# Interface changes in a minibinder against a PTS IIB subunit

The target was subunit IIB of a PTS mannose/fructose/sorbose transporter from Bacillota.

Target sequence: MIYLRLDERLLHGQVTTTWIGFLGIARIILADDEVAQNEIQCQLLKMSAPKEAKMLILTVEKAANILNDPRCEAMKILVICANPYNVLKLIESVPAIHDVNLANYGFQANPNGVNKKMLTSNLSVDPQELEVIQKIMAKDLNCYCQVLANQPKKTIVIH

Starting minibinder sequence: SDLFDEVEELAEELFEILKKNGPDKKIIKKFMKENMKVLAISEKNLDRYASELARRLKKNAGFDQADIIRDSFFSIYGNKNN

Predicted starting complex, target first:
Amino acid sequence: MIYLRLDERLLHGQVTTTWIGFLGIARIILADDEVAQNEIQCQLLKMSAPKEAKMLILTVEKAANILNDPRCEAMKILVICANPYNVLKLIESVPAIHDVNLANYGFQANPNGVNKKMLTSNLSVDPQELEVIQKIMAKDLNCYCQVLANQPKKTIVIH
Amino acid sequence: SDLFDEVEELAEELFEILKKNGPDKKIIKKFMKENMKVLAISEKNLDRYASELARRLKKNAGFDQADIIRDSFFSIYGNKNN
């Protein structure tokens, strides 16, 4: 089971620990092209990760190739992207993705974007990003906004 | 076992070999050749991947060497051709 999460902060403290325990996550994949090329940042992120769930940091393309291996079917994998473009790339490349949590975006990334709209209290997008979110939501998959596993899901509203 | 366990076990094996011998390209290449199927390495890319891992280990001697090997192996697996 693949759980795809949009979270611009890539936080692993309380957010990661809560989701790992609630879902029974065996592996975490951070799909991020910039982080995957930065050895220092990779080591720092892995040091902050819970010991019970091993973390891989990969480019989006390499993450997709691993997720398409049939040997992943028996595992619960949490995949985290920092932006909606990478979420869409994974959904289009990995047919097995049916659960997408658009949890947090637009407050650290693109904070000064023009004509931004809040789709939830945790999801702020400009017109280009909105188009990407619309493509994600148009897929036949379970799309929601939930920051912590013990919090209620928020409805994503597009006008 | 799953794909992650198989690749991680190979990375630990290579780490133990390199602790004794240093990050020697020829040793890495031989190990990768013996494990091409699990690592999804084609013969044409074998020399390049061995060179890249050897360079990465030498350049990052102050970092966890077993972790670098593990990341390299998963990155190679993610590069599957076609």
């Amino acid at each position: 089971m693949i759980y795809l999460r949009l979270d611009e902060r890539l936080l692993h403290g309380q957010v990661t620990t809560t989701w790992i325990g609630f879902l029974g996550i065996a592996r975490i994949i951070l799909a991020d092209d910039e982080v995957a090329q930065n050895e220092i940042q990779c080591q720092l992120l892995k040091m902050s990760a819970p010991k019970e769930a091993k973390m891989l940091i990969l480019t989006v393309e390499k993450a997709a190739n691993i997720l398409n291996d049939p040997r992943c079917e028996a595992m619960k994998i949490l995949v985290i992207c920092a932006n909606p473009y990478n979420v869409l790339k994974l959904i289009e490349s990995v047919p097995a993705i049916h659960d997408v949590n658009l949890a947090n975006y637009g407050f650290q990334a693109n904070p000064n974007g023009v004509n931004k709209k809040m789709l939830t209290s945790n999801l702020s997008v400009d017109p280009q990003e909105l188009e990407v979110i619309q493509k994600i939501m148009a897929k036949d998959l379970n799309c929601y906004c939930q920051v912590l596993a013990n919090q209620p899901k928020k409805t994503i509203v597009i006008h | 076992s799953d794909l992650f366990d198989e690749v991680e076990e190979l990375a630990e094996e290579l780490f133990e070999i390199l602790k004794k011998n240093g990050p020697d390209k020829k040793i890495i290449k031989k190990f990768m050749k013996e494990n091409m199927k699990v690592l999804a390495i084609s013969e044409k890319n074998l020399d390049r991947y061995a060179s890249e891992l050897a360079r990465r280990l030498k350049k990052n001697a102050g970092f966890d060497q077993a972790d670098i090997i593990r990341d390299s192996f998963f990155s190679i697996y993610g590069n599957k051709n076609n």

All structures and effects on binding were computed rather than measured, and reflect how a structure prediction model judged the interface.

## Helices 1 and 4 and the target's basic residues

The first trial, Asp5Pro + Asp67Ile, replaced binder aspartates in helices 1 and 4 that formed salt bridges with target Arg27 and Lys46, respectively. The variant was predicted to bind far worse than the parent sequence (the best design at each stage), which was kept. It had no reliably modelled pose. Both charge pairings were necessarily lost, and proline may also have distorted helix 1.

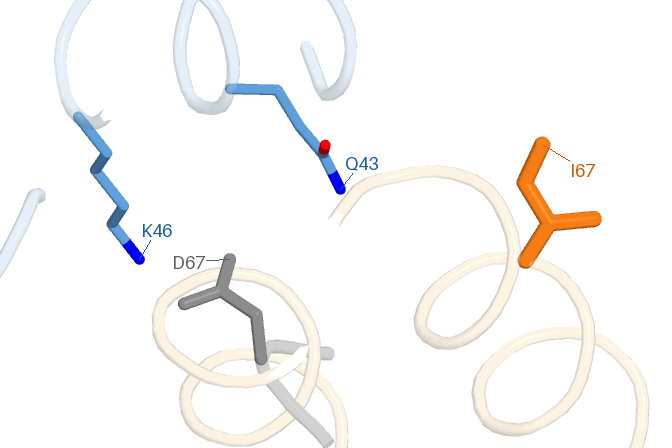
Asp67Ile overlaid on the parent's pose, with the old side chain in gray, the new one in orange, and target Gln43 and Lys46 in blue. Each close-up shows one of several predicted models, with close polar atoms joined by dashes; only those that persist from model to model count as bonds in the text.

Phe4Val + Arg56Lys altered a ring nestled among target Arg27, Leu56, Ile66, Cys72, Met75 and Ile77, and an arginine paired with target Glu39. Modelled binding moved sharply downward, and the binder could not be placed with confidence. Since lysine preserved the charge, the likelier cause was valine's inability to fill this largely hydrophobic pocket.

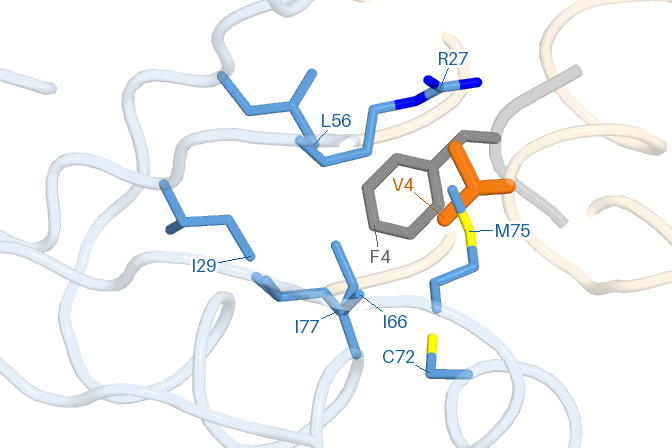
Phe4Val among target Arg27, Ile29, Leu56, Ile66, Cys72, Met75 and Ile77.

Leu3Val + Ser75Gly shortened a leucine resting on target Asp69 and Arg71 and removed a serine hydrogen-bonded to target Lys62. Predicted affinity held roughly steady, and the parent sequence was retained. Val3 still met Arg71, Gly75 only grazed target Leu58 and Lys62, and a new hydrogen bond from binder Asn82 to target Glu61 may have offset the losses.

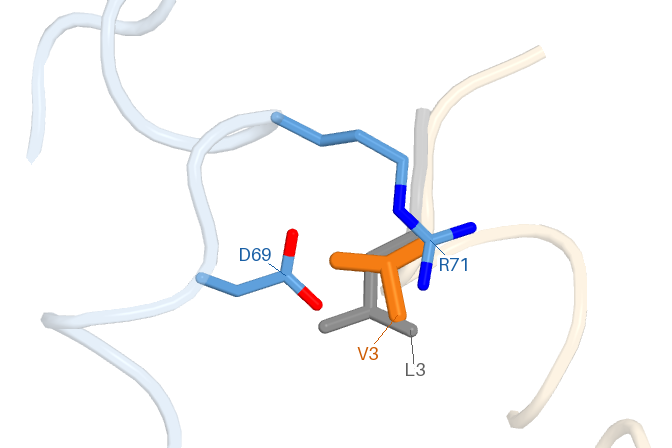
Leu3Val beside target Asp69 and Arg71.

Asp2Tyr + Glu8Lys changed an aspartate lying against target Met75 and a glutamate bridging target Arg27 and Lys54. The pair decreased the binder's expected affinity and left its pose uncertain. A lysine facing two basic residues was plausibly repelled, although the bulky tyrosine could also have contributed.

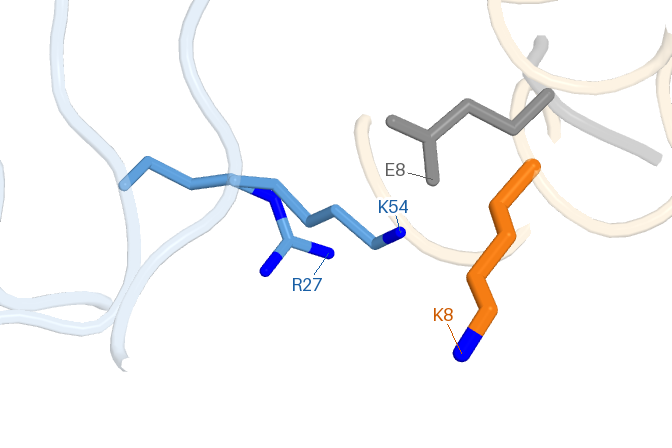
Glu8Lys beside target Arg27 and Lys54.

Val38Asp + Asp67Glu added a charge at a loop position with no stable target contact and lengthened the acid paired with target Lys46. Computed affinity improved greatly, and this variant became the parent sequence. Glu67 kept the salt bridge and also packed against Lys46, while Asp38 brushed target Arg71. Binder Leu3 gained contact with target Cys72, whereas binder Phe74 left target Ile66 and binder Tyr77 lost its hydrogen bonds to target Asp69 and Arg71. Longer reach at position 67, negative charge near Arg71, or both may have outweighed those losses.

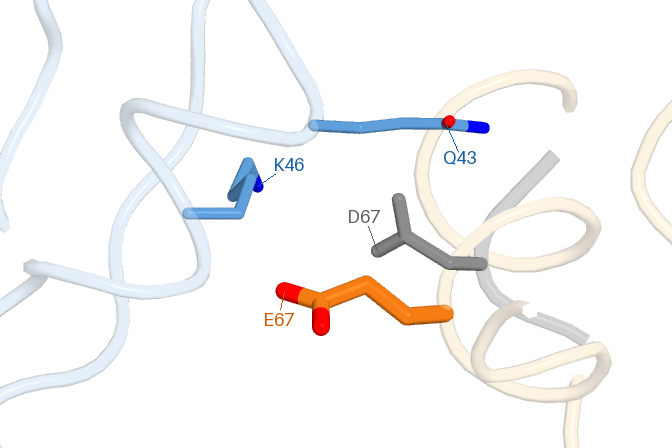
Asp67Glu beside target Gln43 and Lys46.

Tyr77Asp + Gly78Met changed a tyrosine that now only skimmed target Ile66 and Arg71 and a glycine whose backbone hydrogen-bonded to target Asn65. The model scored the variant as strongly detrimental and gave no dependable pose. Helix 4 may have passed too close to the target to admit a side chain at position 78, and the new acid may have been repelled by target Asp69.

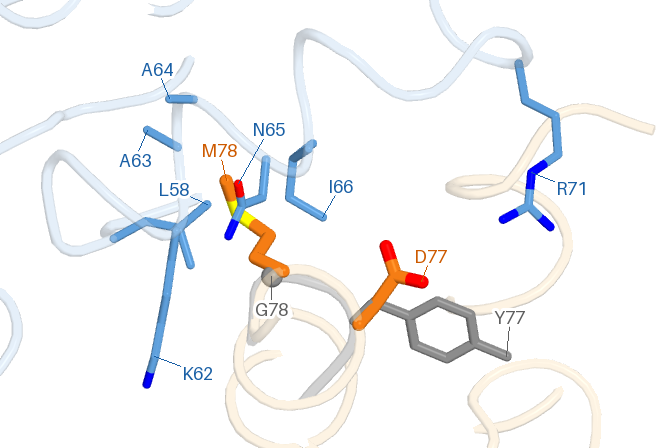
Tyr77Asp + Gly78Met overlaid on the parent's pose, near target Leu58, Lys62, Asn65, Ile66 and Arg71.

## The target's Glu39 helix and hydrophobic patch

Asn60Phe + Ile68Thr replaced a loop asparagine, then hydrogen-bonded to target Gln43, and an isoleucine with no persistent target partner. Modelled binding moved upward, and both changes were carried forward. Phe60 lay across target Glu39, Ile40 and Gln43, while Thr68 scarcely reached Gln43. The ring's broader packing was the likelier source of the gain, though neither change was tested alone.

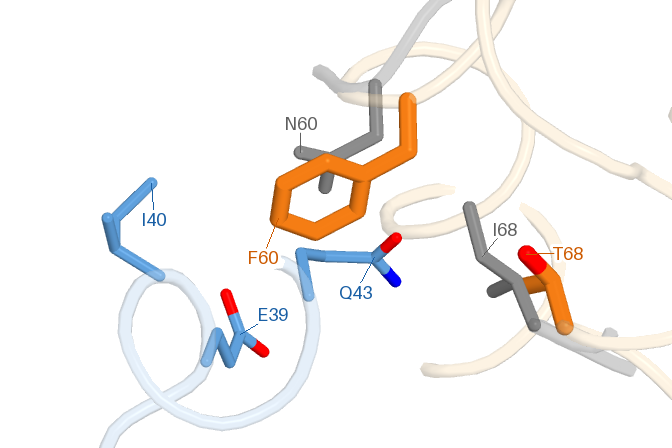
Asn60Phe + Ile68Thr beside target Glu39, Ile40 and Gln43.

Leu3Met + Lys59His altered a leucine that contacted target Ile66, Asp69, Arg71 and Cys72 and shared a backbone hydrogen bond with Arg71, along with a lysine paired with target Glu39. Predicted affinity fell steeply. Met3 kept the packing partners but not the hydrogen bond, and His59, probably mostly uncharged, made no lasting contact. Preserved packing apparently could not make up for the missing polar interactions.

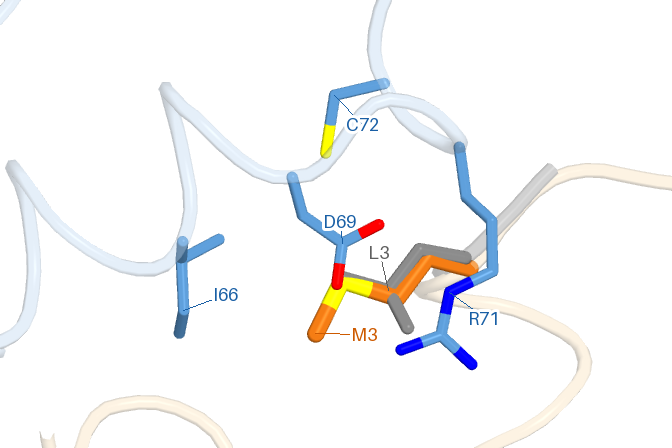
Leu3Met among target Ile66, Asp69, Arg71 and Cys72.

Phe74Trp + Asn79Glu enlarged a ring resting on target Leu56 and replaced an asparagine hydrogen-bonded to target Lys62. Together they decreased the binder's computed affinity. Trp74 reached both Leu56 and target Ile66, and binder Asp5 gained a salt bridge to target Lys54, but Glu79 only brushed target Lys62 and Asn65. Binder Leu3 lost Ile66, and binder Phe4 lost target Cys72 and Ile77, suggesting that the indole crowded helix 1.

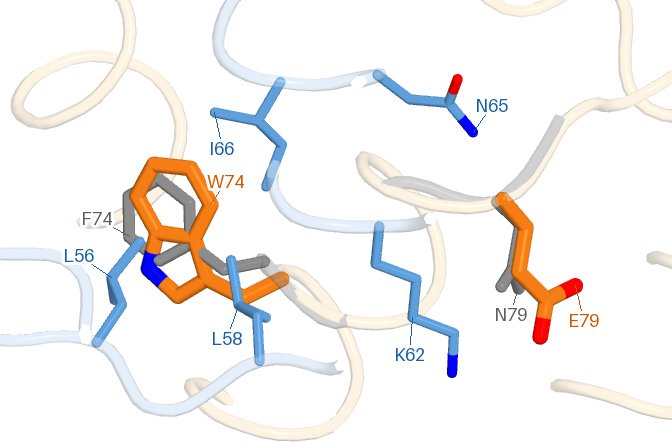
Phe74Trp + Asn79Glu near target Leu56, Leu58, Lys62, Asn65 and Ile66.

Leu3Pro + Phe4His changed both the leucine bonded through its backbone to target Arg71 and the ring in the target's hydrophobic pocket. Expected affinity was greatly diminished relative to the parent sequence, and no trustworthy pose emerged. Proline restricts the backbone and lacks an amide hydrogen, while histidine is much more polar than phenylalanine, so either could have unseated this end of helix 1.

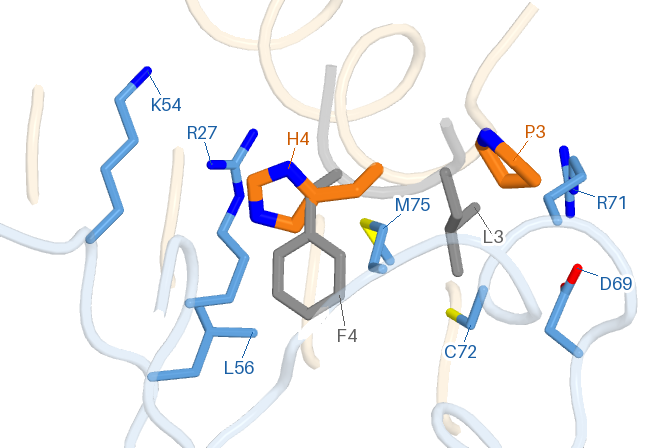
Leu3Pro + Phe4His overlaid on the parent's pose, near target Arg27, Leu56, Asp69, Arg71, Cys72 and Met75.

Asp2Ala + Gly78Lys trimmed the residue against target Met75 and put a long side chain on the glycine bonded to target Asn65. The predicted verdict was strongly detrimental, with the binder's placement unresolved. Methionine and lysine at position 78 had both accompanied large losses, consistent with a lack of room there, though each came with another change.

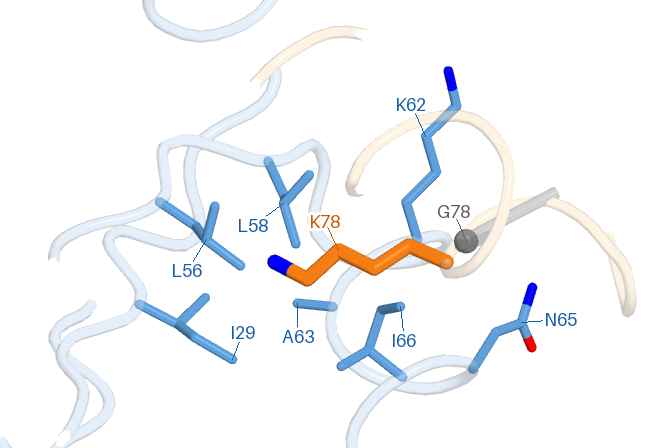
Gly78Lys overlaid on the parent's pose, near target Leu58, Lys62, Asn65 and Ile66.

Glu6Lys + Phe60Met reversed a charge paired with target Arg71 and removed the ring covering target Glu39, Ile40 and Gln43. According to the model, binding dropped far below that of the parent sequence. No pose was secure enough to interpret, but repulsion between Lys6 and Arg71 and the loss of a flat packing surface were both plausible causes.

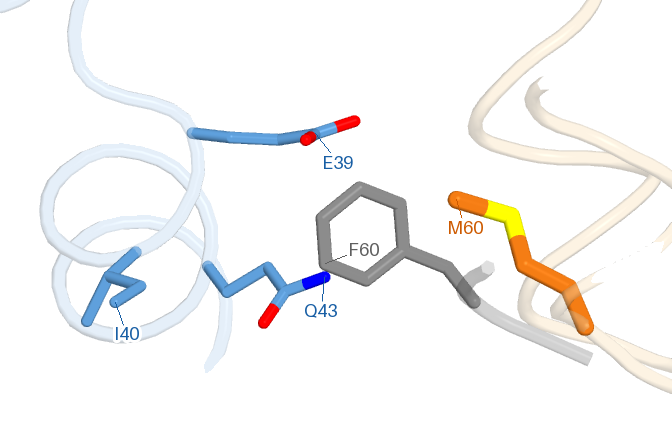
Phe60Met beside target Glu39, Ile40 and Gln43.

Ser1Glu + Phe60Gln replaced the same ring and a terminal serine in glancing contact with target Arg71. Predicted affinity went down. Neither new residue engaged the target consistently, binder Lys59 lost its salt bridge to target Glu39, and binder Glu67 no longer packed against target Lys46. Phe60 may therefore have helped to hold its neighbours in place.

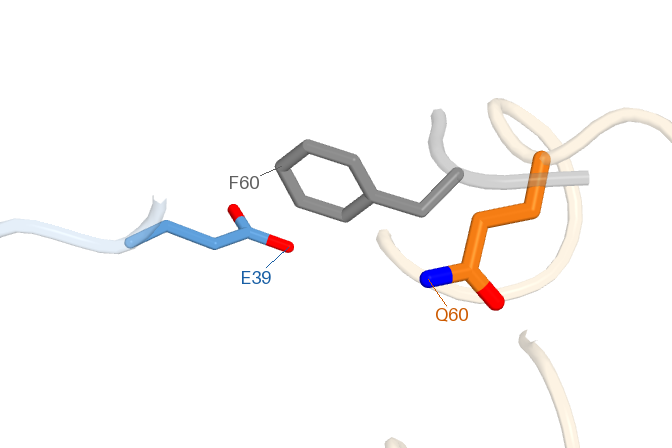
Phe60Gln near target Glu39, with the parent binder overlaid on the variant's pose.

## Target Leu56 and the flanking polar contacts

Asp2Asn + Phe74Met neutralized the residue against target Met75 and exchanged the ring on target Leu56 for a flexible chain. The pair increased the binder's predicted affinity and entered the parent sequence. Asn2 stayed on Met75, and Met74 contacted both Leu56 and target Ile66. Binder Arg70 gained a hydrogen bond to the backbone of target Met55, while binder Glu67 disengaged from target Lys46. Tryptophan had also reached Ile66, so any benefit of methionine probably lay in doing so without disturbing binder Phe4.

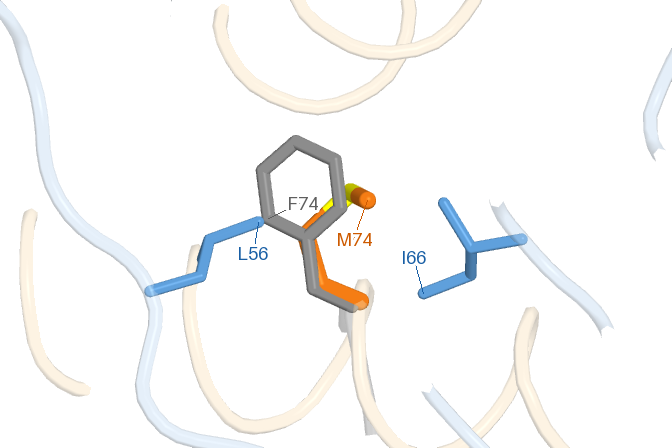
Phe74Met beside target Leu56 and Ile66.

Glu8Trp + Arg55Ser replaced the glutamate bridging target Arg27 and Lys54 and a helix 3 arginine paired with target Glu39. Computed affinity was greatly diminished. Trp8 lay against target Lys54 and Leu56, but Ser55 found no stable partner. Binder Glu67 regained packing on target Lys46, while binder Phe60 and Arg70 lost target Gln43 and Met55, respectively. The added hydrophobic contact seemed a poor substitute for the salt bridges.

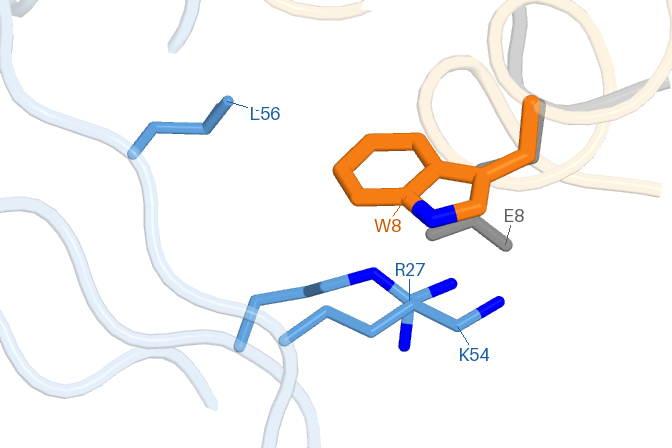
Glu8Trp beside target Arg27, Lys54 and Leu56.

Phe63Gln + Met74Leu changed a loop ring lying on target Gln43 and Met47 and the methionine spanning target Leu56 and Ile66. The model judged the variant strongly detrimental. Gln63 had no steady partner, and Leu74 reached only Leu56. Binder Tyr77 gained a hydrogen bond to target Arg71, but binder Leu3 and Asp38 lost their polar links to that residue, as did binder Asn79 to target Lys62. Reduced packing at both sites may have loosened the wider interface.

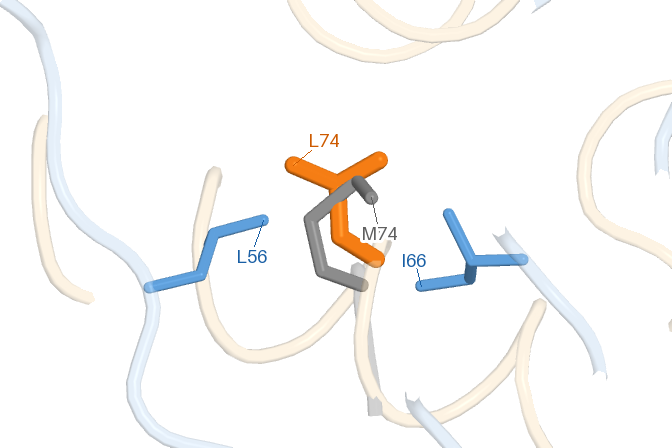
Met74Leu beside target Leu56 and Ile66.

Asp38Pro + Arg55Met removed an aspartate that by then formed a salt bridge with target Arg71 and the arginine paired with target Glu39. Modelled binding moved sharply downward. Neither replacement maintained a target contact, the pose shifted, and the hydrogen bonds from binder Leu3 and Asn79 to target Arg71 and Lys62 disappeared. The two charge pairs may have helped to orient the binder, although proline could also have reshaped its loop.

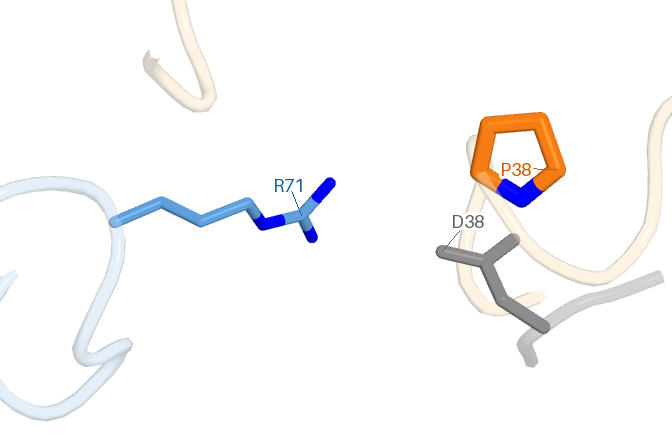
Asp38Pro near target Arg71, with the parent binder overlaid on the variant's pose.

## The interface as a whole

The best design carried Asp2Asn + Val38Asp + Asn60Phe + Asp67Glu + Ile68Thr + Phe74Met. It was predicted to bind far better than the starting sequence, with a confidently modelled interface.

Final sequence: SNLFDEVEELAEELFEILKKNGPDKKIIKKFMKENMKDLAISEKNLDRYASELARRLKKFAGFDQAETIRDSFMSIYGNKNN

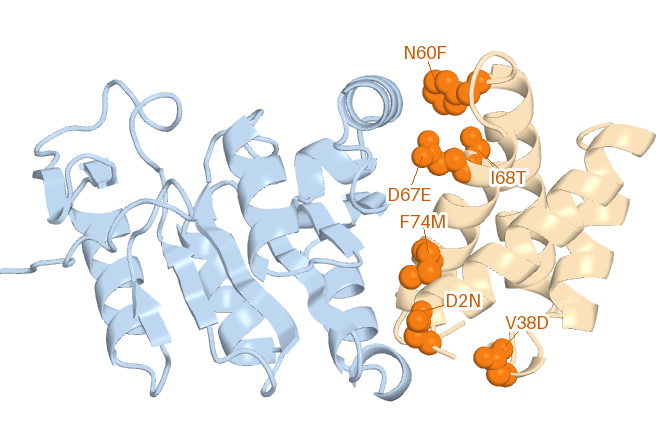
The final complex, with the target in pale blue, the binder in pale orange, and side chains that differ from the start as orange spheres.

Because the changes came in pairs, preferences at single positions remained inferences. The predictions favored a hydrophobic centre, with binder Phe4 in the pocket lined by target Leu56, Ile66, Cys72, Met75 and Ile77, binder Leu3 beside it, and a flexible methionine at position 74. They also favored aromatic rings at binder positions 60 and 63, against the target helix bearing Gln43, and glycine at position 78, next to target Asn65.

Around this packing, the predictions favored complementary charges. Binder acids at positions 5 and 8 faced the target's Arg27 and Lys54 patch, those at 6 and 38 met target Arg71, and binder Asp71 met target Lys46, while basic binder residues at 55, 56 and 59 surrounded target Glu39. The changes to avoid, on this evidence, were removing or reversing those charges, putting smaller or polar residues in place of the rings at 4, 60 and 63, adding bulk at 74 or 78, and introducing proline at contact positions.